Client: The target is a HORMA domain-containing protein from Tuberaceae: MEPLPKLTEGRSVVSSYPDLLSTLTDFLTVCIHTILYHRNIYPPELYIKARKYSFPVYQSRHERVCKWIADAVGAVSGEIAKGNVSKVSLILISPRNVPLERYVFDLSTFPNVPFEGGYGDLLLQQLEEGGEGIGGGGRKRLDEITIAGLEAQFRACLMKLSIAAPGLGRLPEDCTYTVAVEMKEPGAPVNYAEVWVPAEGQGSDGTGIRRGGGTRSTAIRTVEAGSICLELSIEETTTKTKMALEQ

The starting minibinder is: MIIRIFGPKEDEERNFKLPELVRDILLNIDKSSEEDKEAYKKFIRRNLKKVKKYAKEIFGDDLDVDIDEILDL

Folding the sequences together gives this model.
């Protein structure tokens, strides 16, 4: 008797938009915990080592942290389902409320118009219609979105994050974090969010004397699910090391 | 437009910051599972200076929280 590969709820493919969204938001949750672990926002003794996507991952042991992250991702998921999300960011913030690092999840290819009826049927139709009018394999250049294929891509992203973290500038002690969403269209604010304008990455004291500084951007990886892409990158200020040394 | 998300409108003072986690751990460790107790004791031992600092800031002159007794649980 041959054991079958373990698949979520016995499925080998993603067959609906709610399933795709749930899979991607679970990945977002894992990424947030992974980033917080590698950037030492909490001491490592406060983490549980686990496996996800056949890869070692870390999640907070403390239920308040887990709840906060789950609530934030739930709110993000709701906004993605409305189709008006361009980017999601985890932002690491100094004790003086200065953004130091952004982990950017670019979702600009996600659908931005709700469909009447089930999202799953519409998403499946979009994936199938991406091929040219060929009776078979030609229109399947989009390939079915397999759960195993997505998990392999998620694993590669997590591995890249673990490798990239040592190369980032040092953070000052007592950094905090938040999650932000960038909307595709300007519009009315949502009830559970506040408008946030990041500070410029160069001299903010108003004197106009600056000798450089700015932000550095590092591409991490792209996750592809049919015609939909999720692109992960890191943006960091170049002044973090000065702030850490002055502690 | 960038929108900051804190979950469903809970204005909880960002109770996920490390000083607040230390407070919660010290107050509730005796009610934790045995696995969690062991992990939190390890956290306290390895971060003892920081834990004592936060404990003093949180509890002030009230010394009902005895870190040495907690480590003996």
């Amino acid at each position: 008797m041959e054991p079958l590969p373990k698949l979520t709820e016995g499925r080998s493919v993603v067959s609906s938009y709610p399933d795709l969204l749930s899979t991607l938001t679970d990945f977002l949750t894992v990424c947030i915990h992974t980033i917080l672990y590698h950037r030492n926002i909490y001491p490592p003794e406060l983490y549980i080592k686990a496996r996800k996507y056949s890869f070692p991952v870390y999640q907070s042991r403390h239920e308040r942290v887990c709840k906060w992250i789950a609530d934030a991702v739930g709110a993000v998921s709701g906004e993605i389902a409305k189709g008006n999300v361009s980017k999601v960011s985890l932002i690491l913030i100094s004790p003086r409320n200065v953004p130091l690092e952004r982990y950017v999840f670019d979702l600009s290819t996600f659908p931005n118009v709700p469909f009447e009826g089930g999202y799953g049927d519409l998403l499946l139709q979009q994936l199938e219609e991406g091929g040219e009018g060929i009776g078979g394999g030609g229109r399947k250049r989009l390939d079915e979105i397999t759960i195993a294929g997505l998990e392999a891509q998620f694993r590669a992203c997590l591995m890249k994050l673990s490798i990239a973290a040592p190369g980032l500038g040092r953070l000052p002690e007592d950094c905090t974090y938040t999650v932000a969403v960038e909307m595709k269209e300007p519009g009315a604010p949502v009830n559970y969010a506040e408008v946030w304008v990041p500070a410029e990455g160069q001299g903010s004291d108003g004197t106009g004397i600056r000798r450089g500084g700015g932000t550095r951007s590092t591409a991490i990886r792209t996750v592809e699910a049919g015609s939909i892409c999720l692109e992960l990158s890191i943006e960091e200020t170049t002044t973090k090391t000065k702030m850490a040394l002055e502690q | 437009m960038i929108i900051r998300i804190f979950g469903p409108k809970e204005d909880e003072e960002r109770n996920f910051k490390l000083p607040e986690l230390v407070r919660d751990i010290l107050l509730n460790i005796d009610k934790s599972s045995e696995e969690d107790k062991e992990a939190y004791k390890k956290f306290i031992r390895r971060n003892l200076k920081k834990v004592k600092k936060y404990a003093k800031e949180i509890f002030g002159d009230d010394l009902d929280v005895d870190i040495d007794e907690i480590l003996d649980l």

Consultant: All structures here are computer models, and the binding effects are predicted from their interfaces, not measured.

Client: Does p.Phe6Tyr improve predicted binding?

Consultant: No, it is neither better nor worse. Phe6, in a binder loop, only grazes target Trp68, Thr178 and Tyr192, while tyrosine grazes target Ala193. The added hydroxyl finds no steady partner.

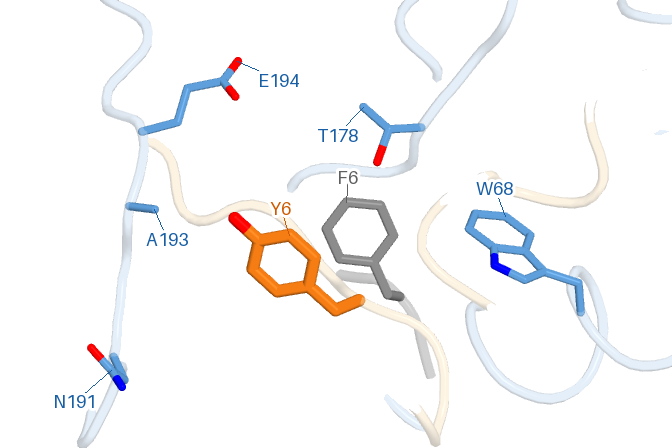
p.Phe6Tyr, with the old side chain gray, the new one orange and target residues, including Trp68, Thr178 and Ala193, blue. Dashes in these pictures mark polar contacts in a single prediction; the description keeps to bonds found in a majority of the models.

Client: True or false: with p.Glu35Gln, the candidate is expected to bind less well than its parent, the best design so far.

Consultant: False; it should bind just as well. Either residue on the binder's third helix only brushes target Arg61, which may be why losing the charge matters little.

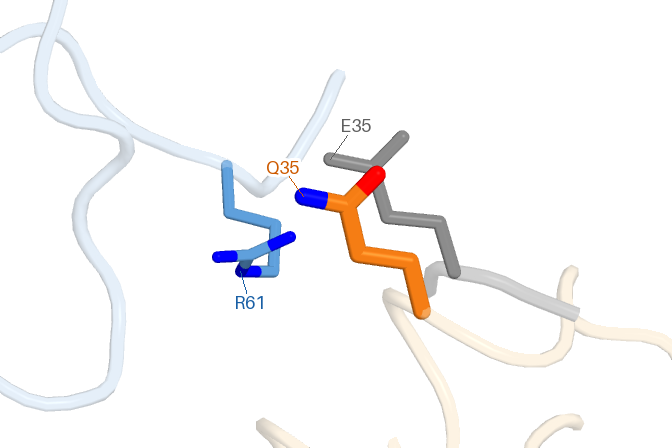
p.Glu35Gln beside target Arg61.

Client: Is p.Tyr54Ala predicted to be affinity-enhancing, affinity-reducing or neutral?

Consultant: Affinity-reducing, in the model. Tyr54, on the binder's third helix, hydrogen-bonds to target Asp174. Alanine has neither the reach nor the hydroxyl, and packing gained elsewhere apparently fails to compensate.

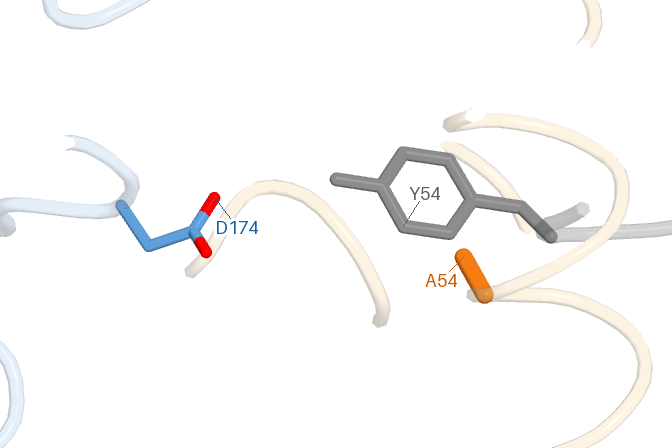
p.Tyr54Ala with target Asp174.

Client: Does p.Arg4Asn represent an improvement in modelled binding?

Consultant: No, it is level with the parent. In the binder's strand, arginine skims target Val179, Ala180 and Glu194; asparagine skims Thr178, Val179 and Ala180. Neighboring binder Ile5 gains hydrophobic contacts, without a net benefit.

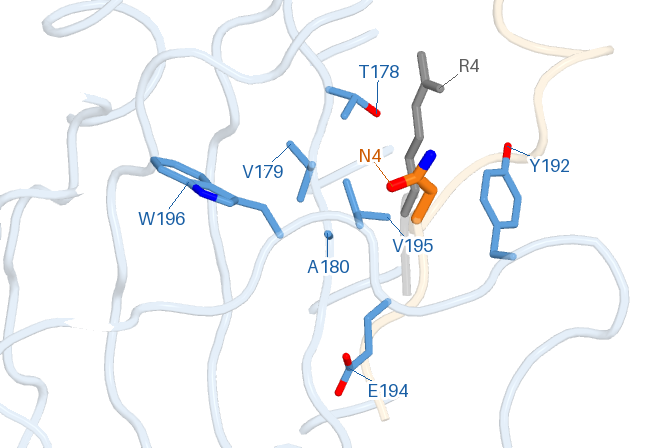
p.Arg4Asn near target Thr178, Val179, Ala180 and Glu194.

Client: True or false: p.Glu10Lys weakens predicted binding.

Consultant: False; it is about the same. Neither side chain in the binder's first helix keeps contact with the target, so the charge reversal probably goes unfelt.

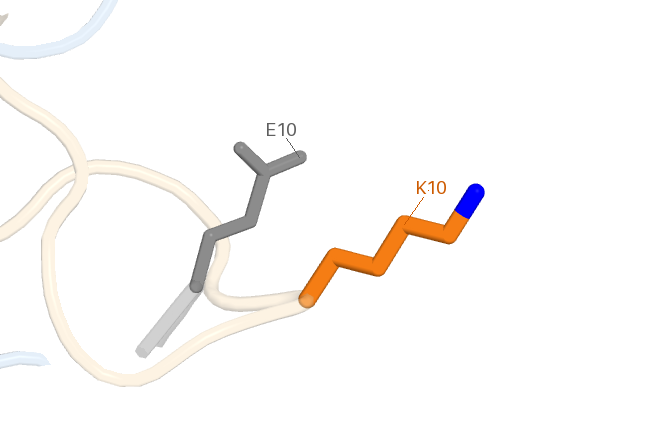
p.Glu10Lys, with the old binder overlaid on the new pose and no target residue near enough to draw.

Client: How would you classify the computed effect of p.Arg4Lys on affinity?

Consultant: Neutral. In place of arginine's glancing contacts, lysine forms a salt bridge with target Glu79, a backbone hydrogen bond with Val181 and packing against Met183. These contacts don't explain the lack of gain.

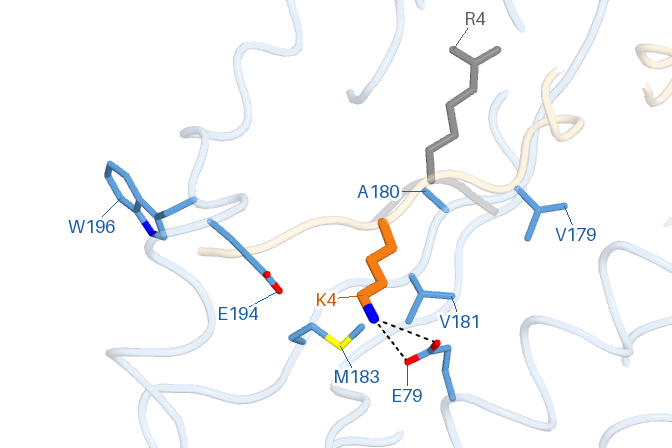
p.Arg4Lys among target Glu79, Val181 and Met183.

Client: Is p.Asp24Gly expected to improve binding?

Consultant: No, it is a large regression. Asp24, on the binder's second helix, rests against target His62, hydrogen-bonds to it and forms a salt bridge with target Arg64. Glycine loses all of this, and its flexibility may also loosen the helix.

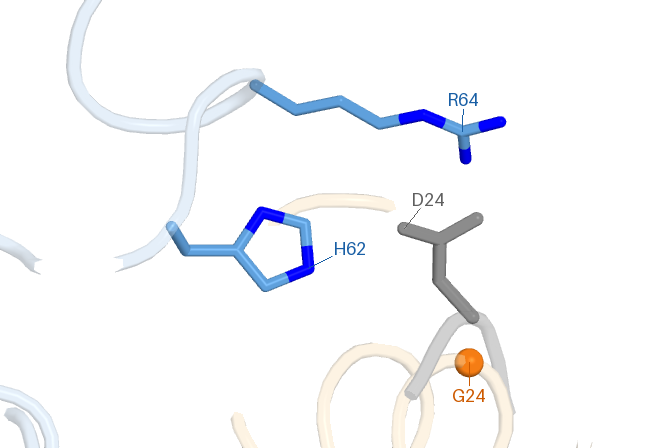
p.Asp24Gly with target His62 and Arg64.

Client: True or false: with p.Asn47Trp, modelled binding falls below the parent's.

Consultant: True, far below. Asn47, on the binder's third helix, lies against target Pro43, whereas tryptophan makes no lasting contact. The bond from binder Tyr54 to target Asp174 also disappears, along with some packing by binder Leu21 and Arg46, suggesting that the bulky ring disturbs the wider fit.

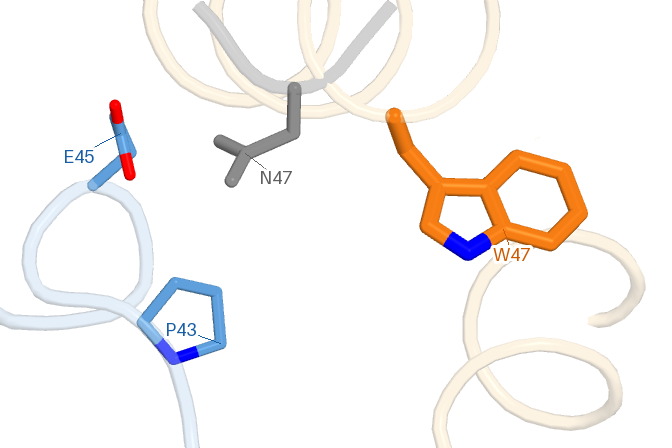
p.Asn47Trp near target Pro43 and Glu45.

Client: Classify p.Lys53Arg by its predicted effect on affinity.

Consultant: Neutral, so the starting design remains the parent. Lys53, on the binder's third helix, has no stable target partner. Arginine just reaches target Glu173 and Asp174, but forms no salt bridge despite the complementary charges.

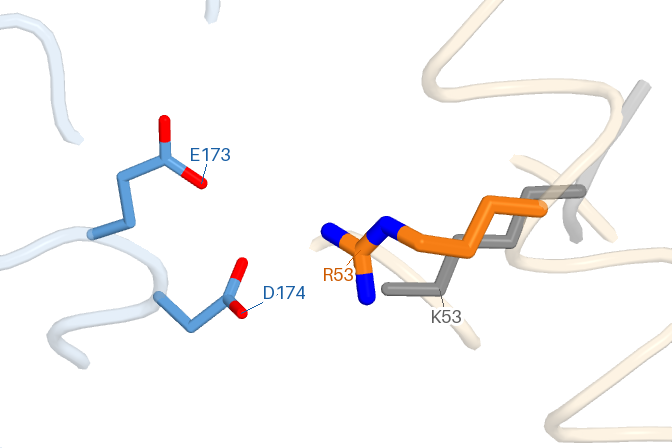
p.Lys53Arg with target Glu173 and Asp174.

Client: Does the p.Phe16Arg candidate improve computed binding?

Consultant: Yes, and it becomes the parent. In this binder loop, arginine keeps phenylalanine's backbone hydrogen bond to target Tyr42 and its packing against target Trp68 and Tyr177. It adds a hydrogen bond to the Tyr177 backbone. Its long stem seems to stand in for the ring while offering a polar tip.

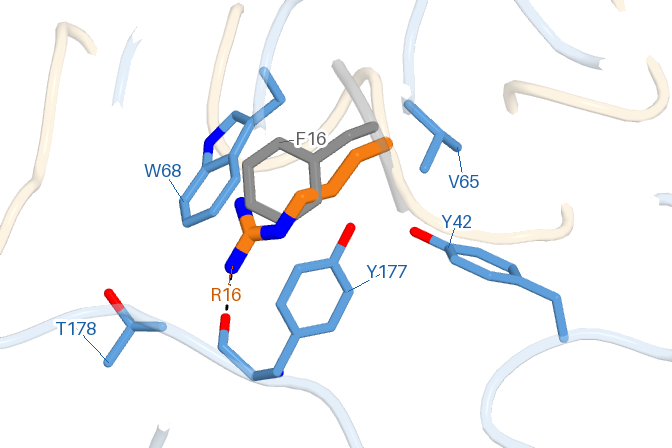
p.Phe16Arg among target Tyr42, Trp68 and Tyr177.

Client: True or false: adding p.Phe43Val to this parent lowers predicted binding.

Consultant: True, sharply. Phe43, on the binder's third helix, covers target Pro43, Glu45 and Leu46. Valine loses the proline, a residue that aromatic rings stack well against, and its branched shape may also suit the helix poorly.

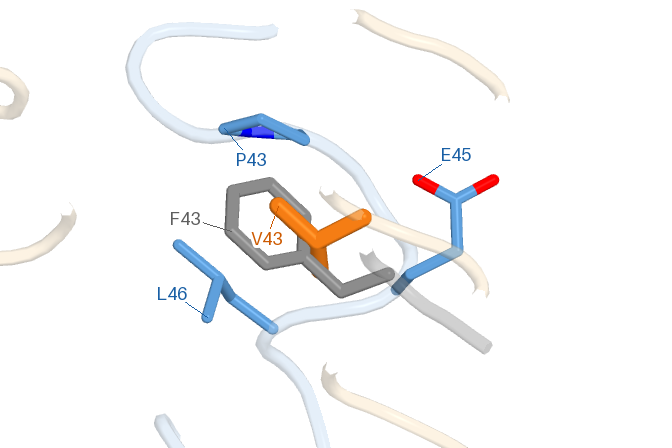
p.Phe43Val beside target Pro43, Glu45 and Leu46.

Client: And p.Phe43Ala: enhancing, reducing or neutral?

Consultant: Predicted to reduce affinity, though less severely than valine. Of the ring's target partners, alanine retains only Glu45. Its preference for helices, or a new salt bridge from binder Lys50 to target Asp174, may soften the loss.

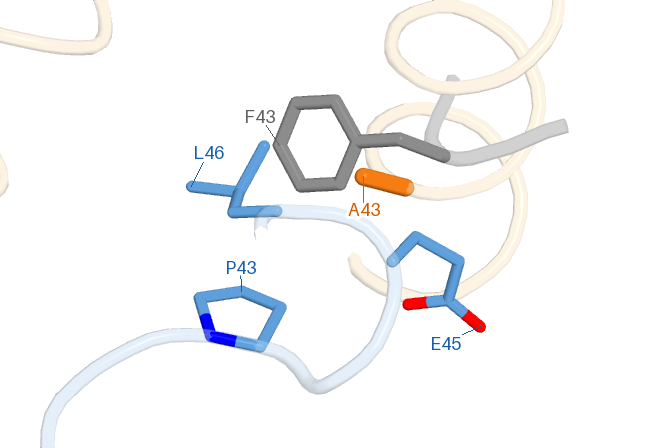
p.Phe43Ala with target Pro43, Glu45 and Leu46.

Client: Does p.Tyr40Arg bring better modelled binding?

Consultant: No, it is much worse. Tyr40, on the binder's third helix, leans on target Leu46 and Arg61, and arginine holds neither. It probably suffers both from losing the ring and from bringing positive charge near Arg61.

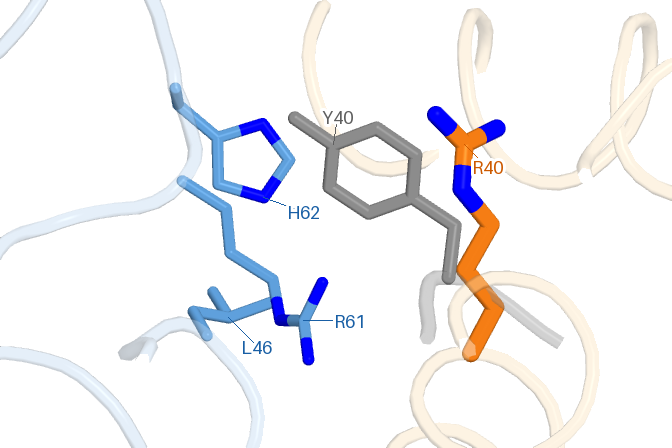
p.Tyr40Arg near target Leu46, Arg61 and His62.

Client: True or false: p.Arg16Lys is expected to bind less well than the parent.

Consultant: False; it should do just as well, and binder Arg16 stays. Lysine preserves the contacts with target Tyr42, Trp68 and Tyr177, including the bond to the Tyr177 backbone, and adds a hydrogen bond to Thr176. Either long, positive donor seems to serve.

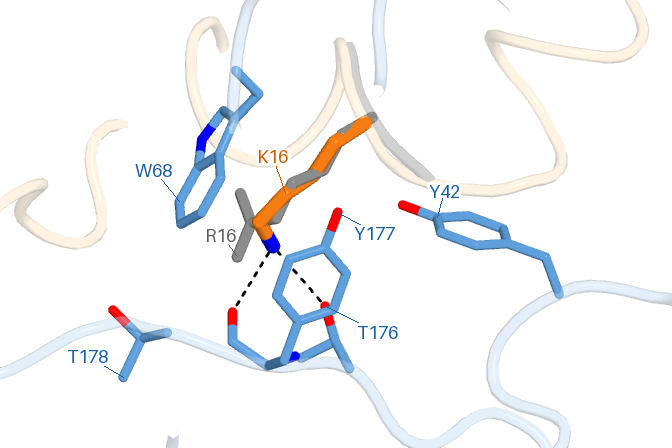
p.Arg16Lys among target Tyr42, Trp68, Thr176 and Tyr177.

Client: Which class does p.Arg4Leu fall into?

Consultant: Affinity-enhancing by prediction, so the mutation is kept. In the current parent, binder Arg4 rests on target Trp196. Leucine instead lightly touches target Thr178 through Ala180 and Tyr192 through Glu194. A nonpolar side chain may suit this strand better, but such faint contacts don't account for the gain.

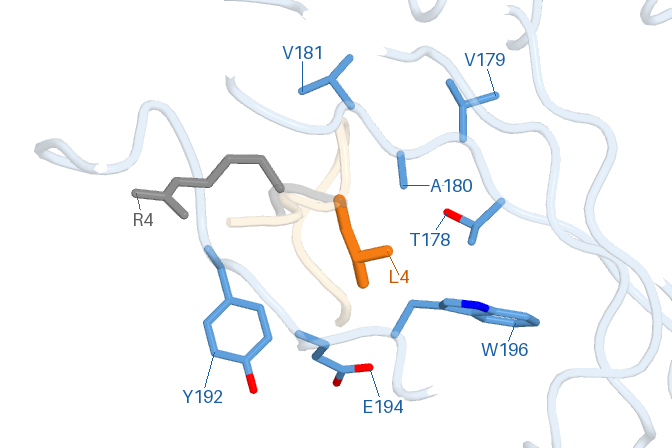
p.Arg4Leu near target Thr178, Val179, Ala180, Tyr192, Glu194 and Trp196.

Client: Which candidate is best overall?

Consultant: The one carrying p.Phe16Arg and p.Arg4Leu, predicted to bind far better than the start: MIILIFGPKEDEERNRKLPELVRDILLNIDKSSEEDKEAYKKFIRRNLKKVKKYAKEIFGDDLDVDIDEILDL

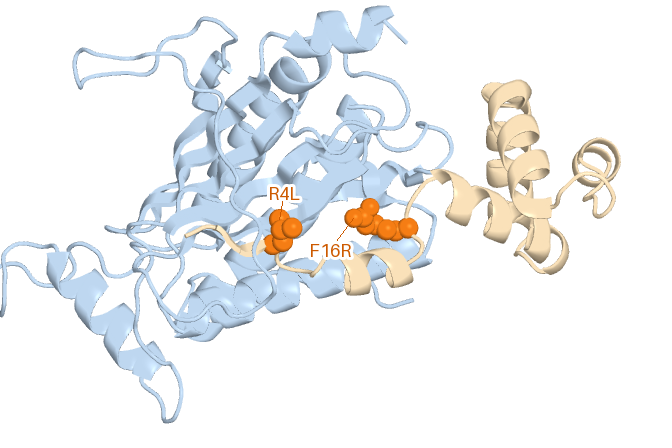
The final complex, with the target pale blue, the binder pale orange and the side chains changed by p.Arg4Leu and p.Phe16Arg as orange spheres.

Client: What does this target want from a binder?

Consultant: The predictions favor aromatic rings at binder positions 40 and 43, together covering target Pro43, Glu45, Leu46 and Arg61. They also favor binder Asp24 facing target His62 and Arg64, binder Tyr54 bonding to target Asp174, and arginine or lysine at binder position 16, lying against target Trp68 and reaching the Tyr177 backbone.

In the final model, binder Met1, Ile3 and Ile5 pair with the backbone of the target strand from Val179 to Met183, though no mutation tests them. At binder position 4, leucine is preferred to arginine, while positions 6, 10, 35 and 53 tolerate the substitutions tried. The predictions argue against shrinking binder Asp24, Phe43 or Tyr54, placing arginine at position 40, or putting tryptophan's bulk at position 47.